# Reshaping a Nanobody Against an FCD Domain

A glutamate on one helix of an FCD domain-containing protein from Micrococcaceae is the meeting point for two loops of our starting nanobody. The structures and outcomes that follow are computed by structure prediction, and real binding may differ.

Target: MRRRLAIETYAAVQIDTQEETLTGLQSIVDQMRRAADVGVLQDVNELDLKFHELLVRSADSTHALQIWNNVQPRIRMQIYKLSARHSAIQDIPQEHQELVDAFRSNDKELIKERVKDHIIGSAQRLLSKENDSA

Starting nanobody: QVQLQESGGGSVQAGGSLKLSCAASGRVGIIAAMGWFRQAPGQDREFVATIDVIGRGEYADSVKGRFTISRDNAKNTGYLQMNSLKPEDTAVYYCAADAGDISRDESKYKYWGQGTQVTVSS

Structure prediction before any mutation:
Amino acid sequence: MRRRLAIETYAAVQIDTQEETLTGLQSIVDQMRRAADVGVLQDVNELDLKFHELLVRSADSTHALQIWNNVQPRIRMQIYKLSARHSAIQDIPQEHQELVDAFRSNDKELIKERVKDHIIGSAQRLLSKENDSA
Amino acid sequence: QVQLQESGGGSVQAGGSLKLSCAASGRVGIIAAMGWFRQAPGQDREFVATIDVIGRGEYADSVKGRFTISRDNAKNTGYLQMNSLKPEDTAVYYCAADAGDISRDESKYKYWGQGTQVTVSS
Repeated sequence: MRRRLAIETYAAVQIDTQEETLTGLQSIVDQMRRAADVGVLQDVNELDLKFHELLVRSADSTHALQIWNNVQPRIRMQIYKLSARHSAIQDIPQEHQELVDAFRSNDKELIKERVKDHIIGSAQRLLSKENDSA
Repeated sequence: QVQLQESGGGSVQAGGSLKLSCAASGRVGIIAAMGWFRQAPGQDREFVATIDVIGRGEYADSVKGRFTISRDNAKNTGYLQMNSLKPEDTAVYYCAADAGDISRDESKYKYWGQGTQVTVSS
């Protein structure tokens, strides 16, 4: 998903000056944590999608948002498939907490690395699980 | 940064229905929680309903089963469908929004509309 990585990285490196956006992202992580605590994986997955949507919207770019809307159904499908393979539902909100912590760090190289690891790591886990089932 | 505009208020007989709308403009991408509050004359403003970013709603006990909160994120608009209206539902209805989590506490909402009057006659 190179287009997803491009638009999310573009948004993420600008986020340290957007405290209200950071508050919103943290609120979504807190909601994920509560949904995970009671085992409602569908809610965790929808909040995962909304986290990344909020991030893209924070860039204030109509073009970036149009790209997001075009690829979002594919991203939703990947989130649902990957989350079903997690051994600990709490790993999902924890992974997103690590992104928020990176966004607050004011370290653009760390932010770029963490966004890439988050997006690429999800795809790698999905491919690994498909191979294992063969 | 965010402006909220309510519409759909008016007068209706008891047992009737109304649908309120709350259109958001400005930096709408930061909105996670949307809510409805109401204030009758001489009373404190009270919680009616709230909806989170994924469409899960919570309601005051007095409106459960009669009112439905919803949102259309593509239009940046929230809705309150009010059915089986009673005279005690008469109030000014306010839309509220925030970047944070949903809450029944009005002090947790940063953005507010101007209010729309709902009058239910017997």

Numbering runs sequentially along each chain, not by an antibody scheme. That glutamate, target E20, touches the binder's CDR1 and CDR3, while CDR2 lies against target D43, E46, L47 and K50. Each trial makes one or more swaps in the working design, the best binder so far, and is judged against it.

## Trial 1: I54F

Binder I54, in CDR2, rests against target D43, E46 and L47. Within the binder, the I54F change is predicted to decrease affinity sharply. No reliable pose emerges, perhaps because a rigid ring fits this helical surface poorly. I54 stays.

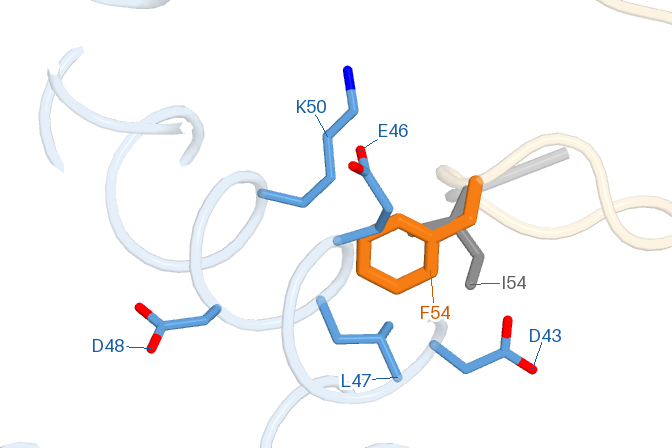
I54F overlaid on the earlier pose near target D43, E46 and L47, with the old side chain gray, the new one orange and target residues blue. These views use one predicted model apiece and draw its polar contacts as dashes; some don't hold up in repeat predictions, and the text doesn't count them.

## Trial 2: V53E

Binder V53, also in CDR2, leans on target K50. If the binder takes on V53E, its predicted engagement is severely impaired, and the model cannot place it with confidence. A glutamate might seem a natural partner for lysine, but this position probably needs nonpolar contact more than charge. V53 stays.

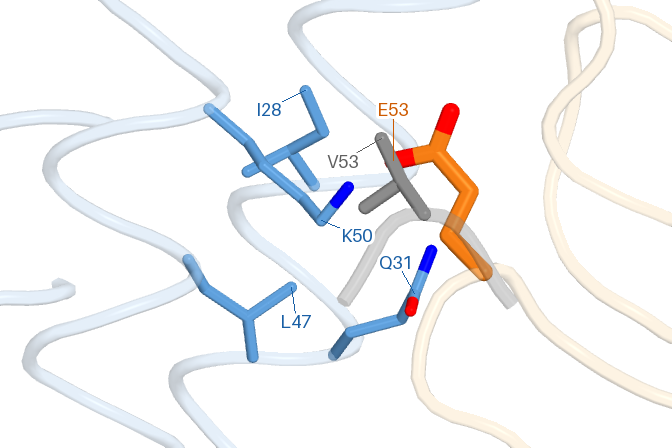
V53E beside target I28, Q31, L47 and K50.

## Trial 3: G100L

Binder G100, in CDR3, just grazes target S27. In the model, G100L appears highly detrimental to binding and yields no dependable complex. Leucine may crowd the helix, or the loop may need the backbone freedom of glycine. The swap is dropped.

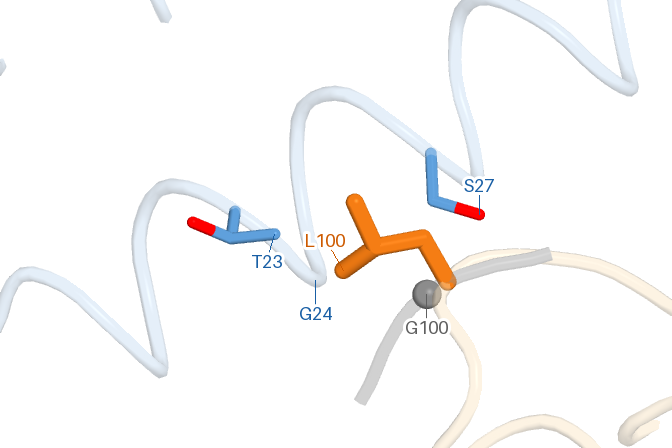
G100L overlaid on the earlier pose near target T23, G24 and S27.

## Trial 4: I30K, R56H, G100R, D101R

Binder I30 touches target E20, binder R56 pairs with target D43, and binder G100 skims target S27. Binder D101 hydrogen-bonds to S27 through the backbone, contacts target Q31 and pairs with target R34. The affinity forecast is a steep decline from the working design, with no settled pose. Placing arginine opposite R34 could turn attraction into repulsion, though no swap is tested separately. None is kept.

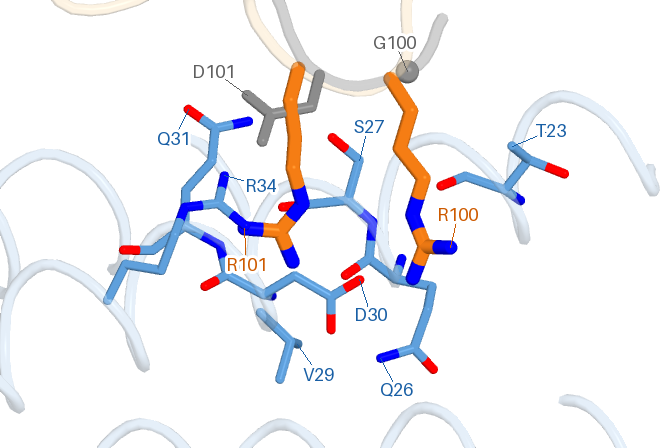
D101R and G100R overlaid on the earlier pose near target S27, Q31 and R34.

## Trial 5: K110H

Binder K110, in CDR3, forms a salt bridge with target E20. The K110H mutant is expected to bind less avidly than the working design, and its placement is uncertain. Histidine is shorter and mostly neutral, so it probably cannot sustain the ion pair. K110 stays.

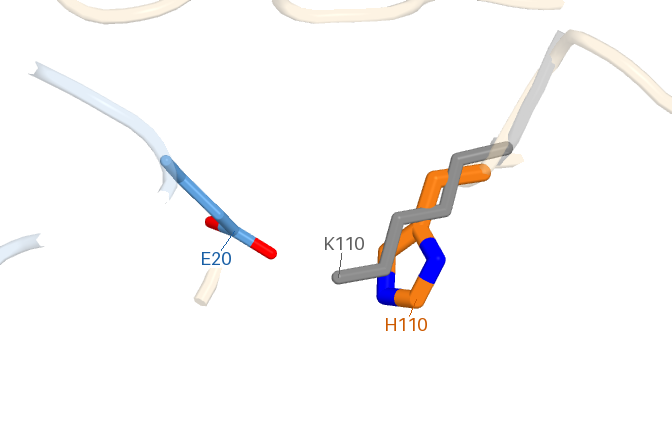
K110H beside target E20.

## Trial 6: R27Y, G29L, R56K, K110N

In CDR1, binder R27 hydrogen-bonds to target Q18, and binder G29 brushes target L54 and R57. Binder R56 and K110 pair with target D43 and E20, respectively. Together, these changes greatly decrease predicted affinity and leave no trustworthy pose. Losing the charge at 110 may contribute, as in trial 5, but the causes cannot be separated. All are discarded.

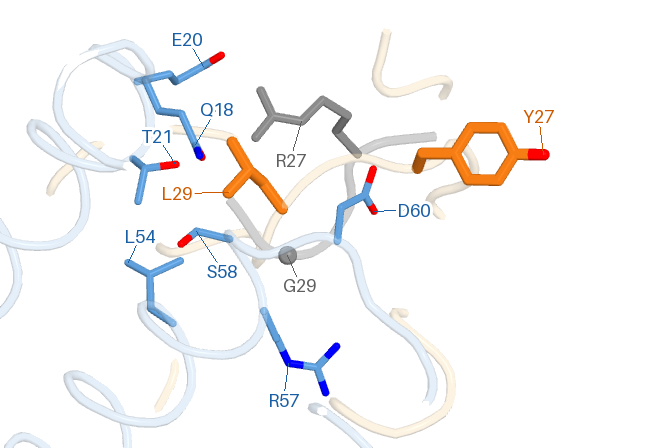
R27Y and G29L overlaid on the earlier pose near target Q18, L54 and R57.

## Trial 7: I54M

Binder I54 still contacts target D43, E46 and L47. If the binder takes on I54M, its predicted engagement is enhanced. Methionine keeps E46 and L47 but releases D43. Elsewhere, binder R27 gains a hydrogen bond to the backbone of target S58, and binder K110 settles against target E20. A flexible nonpolar chain may let the other loops seat better. M54 enters the working design.

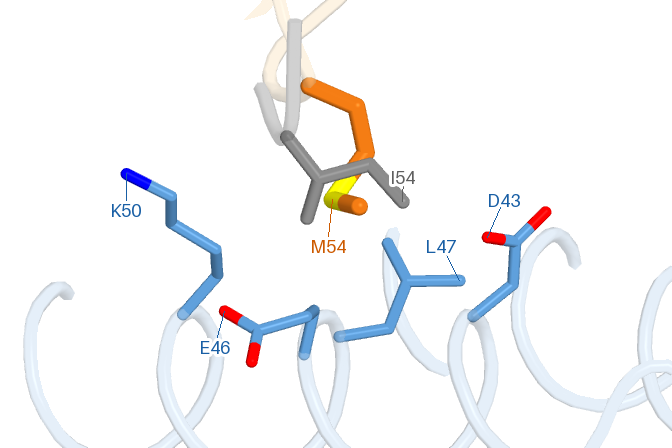
I54M beside target D43, E46, L47 and K50.

## Trial 8: I30L

Binder I30 lies against target E20. I30L appears strongly detrimental to predicted binding, and no convincing complex forms. The swap only moves a branch along the side chain, so shape may matter, but the contacts do not explain so large an effect. I30 stays.

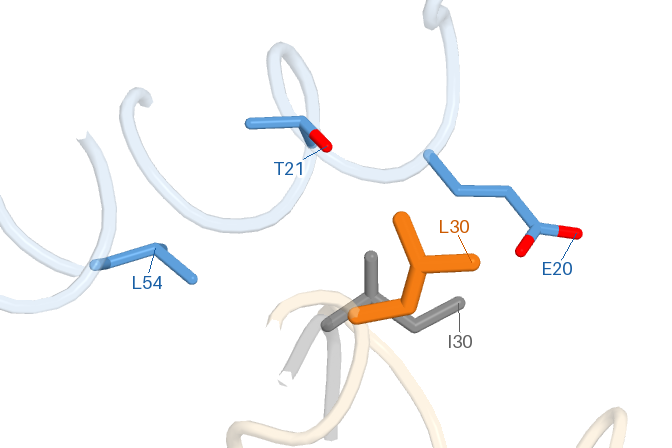
I30L beside target E20, T21 and L54.

## Trial 9: V28E, M54H, R56Y, Y111H

Binder V28 has no steady partner. Binder M54 touches target E46 and L47, binder R56 pairs with target D43, and binder Y111 rests on and hydrogen-bonds to target E20. The computed affinity falls far below that of the working design, without a credible pose. Disturbing both the CDR2 patch and the E20 contact may be too much. The set is rejected.

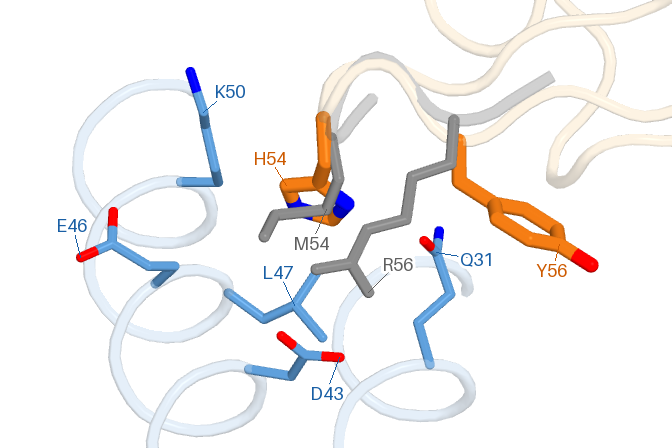
M54H and R56Y overlaid on the earlier pose near target D43, E46 and L47.

## Trial 10: R27E, V28I, G29R, V53I

Binder R27 hydrogen-bonds to target Q18 and S58, while binder V28 makes no lasting contact. Binder G29 grazes target L54 and R57, and binder V53 now only brushes target Q31, L47 and K50. This mutant is predicted to bind far less avidly, with no clear docking position. The altered CDR1 charges are plausible but unproven culprits. Nothing is carried forward.

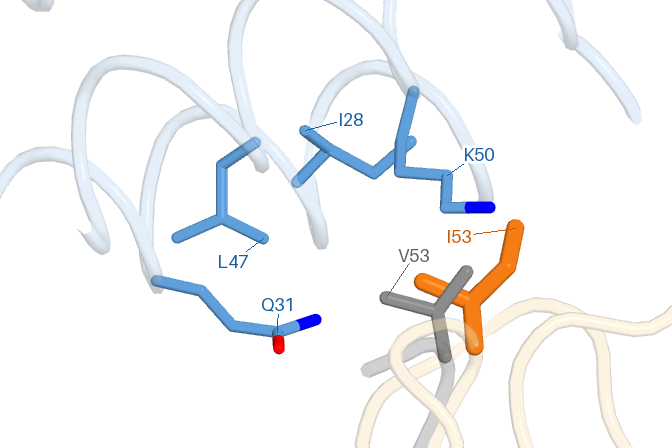
V53I beside target I28, Q31, L47 and K50.

## Trial 11: R27L, G29N, I30A, Y111S

Binder R27 bonds to target Q18 and S58, binder G29 skims target L54 and R57, and binder I30 and Y111 both lie on target E20. These changes markedly decrease predicted affinity, and the pose is unresolved. Smaller side chains probably leave E20 less covered, while leucine cannot replace arginine's hydrogen bonds. The working design stands.

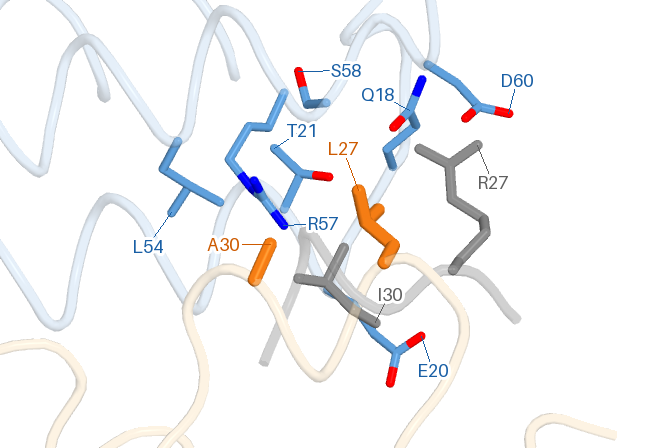
R27L and I30A overlaid on the earlier pose near target Q18, E20 and S58.

## Trial 12: I30F, V53I, M54I, D98G

Binder I30 touches target E20, binder V53 grazes target Q31, L47 and K50, and binder M54 contacts target E46 and L47. Binder D98, in CDR3, has no steady partner. If the binder takes on these swaps, the model expects enhanced engagement.

Binder F30 now covers target E20 and T21, I53 meets target I28 and K50, and I54 spans target D43, E46, L47 and K50. G98 remains without a partner. Binder R56 gains a hydrogen bond to target Q31, and binder D101 adds bonds to target S27 and Q31, although binder K110 loses its packing against E20. Broader nonpolar contact may help, but no single swap can claim the credit. All four are kept, including V53I, which was part of the losing set in trial 10.

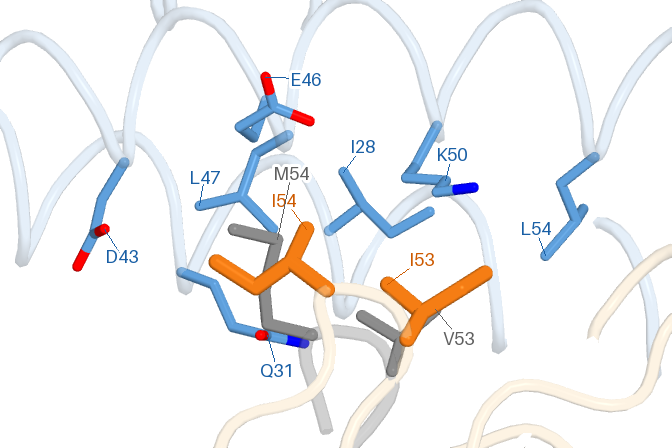
M54I and V53I beside target I28, D43, E46, L47 and K50.

## Trial 13: R56L, A99T, D101Y, K110N

Binder R56, D101 and K110 form salt bridges with target D43, R34 and E20, respectively. R56 and D101 also bond to target Q31, D101 bonds to target S27, and binder A99 touches target E20 and T23. The combination appears very detrimental to modelled binding and gives no reliable pose. Removing the charges from all these ion pairs is the likely cause. The swaps are dropped.

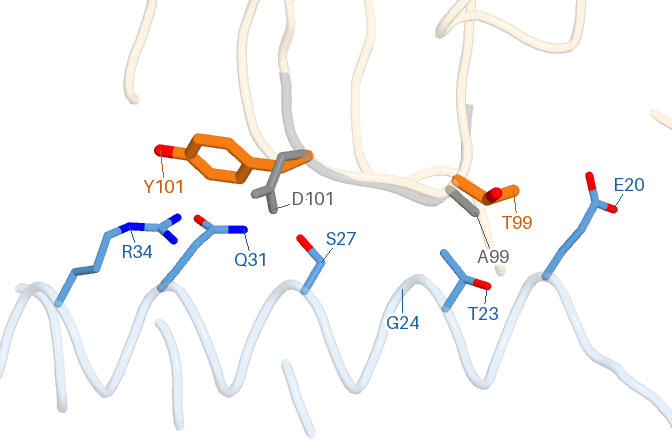
D101Y and A99T overlaid on the earlier pose near target T23, S27, Q31 and R34.

## Trial 14: I54V

Binder I54 lies across target D43, E46, L47 and K50. With I54V, predicted affinity shows a large improvement over the working design.

Valine touches only D43 and L47, and the pose shifts. Binder F30 reaches target L54, binder A32 makes a backbone hydrogen bond with target Q31, and binder D52 comes to rest against Q31. In exchange, binder R27 loses its bond to target S58, I53 leaves target K50, and R56 loses its bond to Q31. Removing one methyl group seems to let the whole binder reseat around Q31. V54 is adopted.

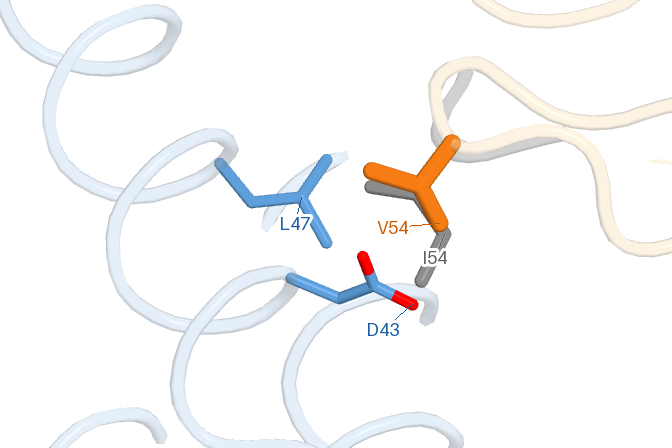
I54V beside target D43 and L47, with the old binder overlaid on the new pose.

## Trial 15: D52N

Binder D52, in CDR2, rests on target Q31 and forms a salt bridge with target R34. The D52N mutant is expected to bind far less avidly. Asparagine loses the bridge and only grazes Q31, and binder A32 and I53 lose their backbone bonds to Q31. Regained contacts with target Q18, E46 and K50 do not compensate. Because the two side chains are similar in size, the charge probably holds this arrangement together. D52 stays.

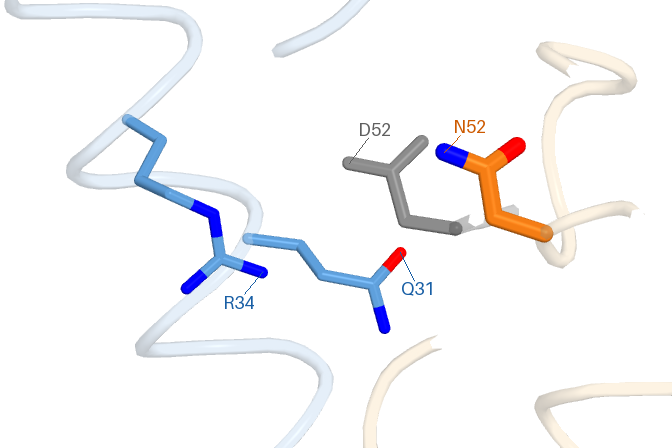
D52N beside target Q31 and R34.

## Trial 16: V54H

Binder V54 sits against target D43 and L47. Within the binder, the V54H change is predicted to decrease affinity greatly, leaving no well-defined complex. Like phenylalanine, histidine may be too broad and rigid here, and it is also more polar. V54 stays.

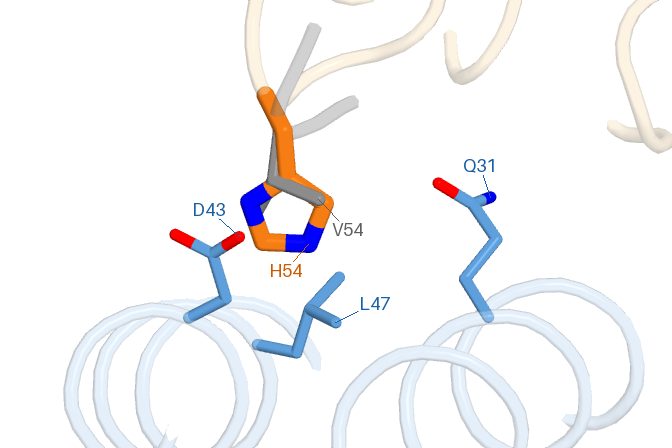
V54H beside target Q31, D43 and L47.

## Trial 17: G29P, A32M, V54I, I102A

Binder G29 has no steady partner, and the backbone of binder A32 bonds to target Q31. Binder V54 contacts target D43 and L47, and binder I102, in CDR3, leans on target R34. If the binder takes on these swaps, its predicted engagement is badly impaired.

The pose shifts. Binder M32 meets target G24 and I28, I54 adds target E46, and neither P29 nor A102 holds a contact. Despite some gains elsewhere, binder D52 loses Q31 and R34, and A32's and I53's backbone bonds to Q31 disappear. Extra bulk at 32 or 54 may displace this network, though neither is isolated here. None is kept.

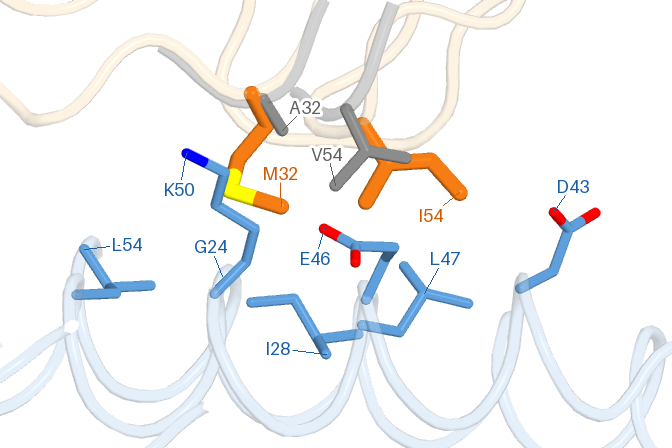
V54I and A32M near target G24, I28, D43 and L47, with the old binder overlaid on the new pose.

## Trial 18: V54N

Binder V54 again starts against target D43 and L47. V54N appears strongly detrimental to predicted binding, with no dependable pose. Asparagine is close to valine in size, so its polar amide is probably a poor partner for L47. V54 stays.

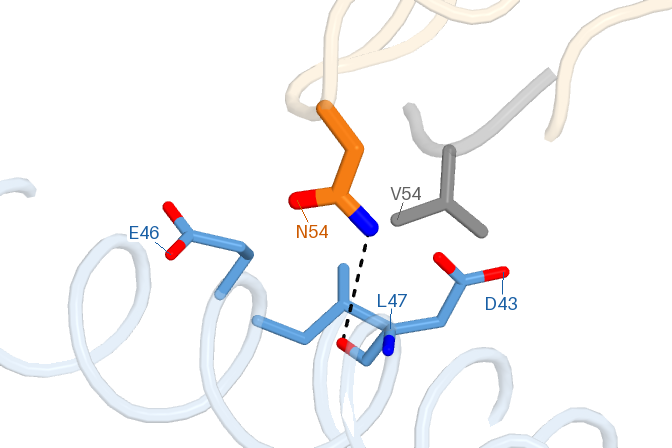
V54N beside target D43, E46 and L47.

## What this target wants

The best design comes from trial 14 and differs from the start by I30F, V53I, I54V and D98G. Its modelled interface is confident, and it is predicted to bind far better than the starting nanobody.

Final nanobody: QVQLQESGGGSVQAGGSLKLSCAASGRVGFIAAMGWFRQAPGQDREFVATIDIVGRGEYADSVKGRFTISRDNAKNTGYLQMNSLKPEDTAVYYCAAGAGDISRDESKYKYWGQGTQVTVSS

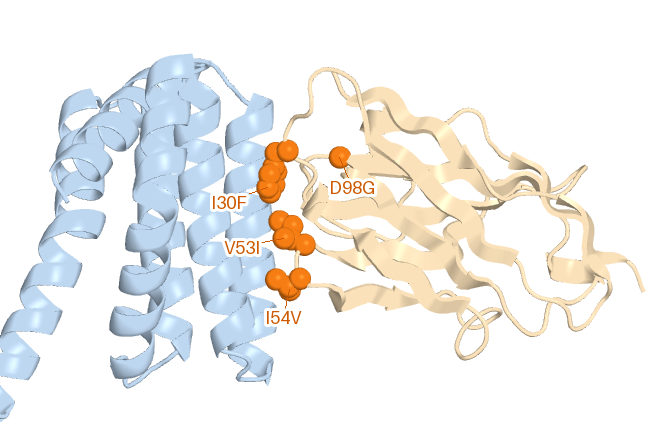
The final complex, with the target pale blue, the binder pale orange and side chains that differ from the start as orange spheres.

The predictions favor a polar core around target S27, Q31 and R34. Acidic binder D52 and D101 both pair with R34, even though D101 lies near the like-charged target D30, and binder I102 rests against the same arginine. Binder A32 and I53 make backbone bonds with Q31, and A99 and D101 do so with S27.

Around this core, the model favors complementary charges: binder K110, joined by a hydrogen bond from Y111, for target E20, binder R56 for target D43, and binder R27 for target D60. Of these, only K110 is tested alone.

Nonpolar contacts complete the fit. Binder F30 ends up on target G24, I28 and L54, and binder I53 and V54 share target L47. Position 54 does best with a small aliphatic side chain, though methionine also beats isoleucine in an earlier background.

The predictions argue against rings or polar groups at binder position 54, glutamate at 53, leucine at 30 or 100, and loss of charge at 52 or 110. A side chain that touches more of this target is not necessarily better, because it may keep the rest of the binder from settling into place.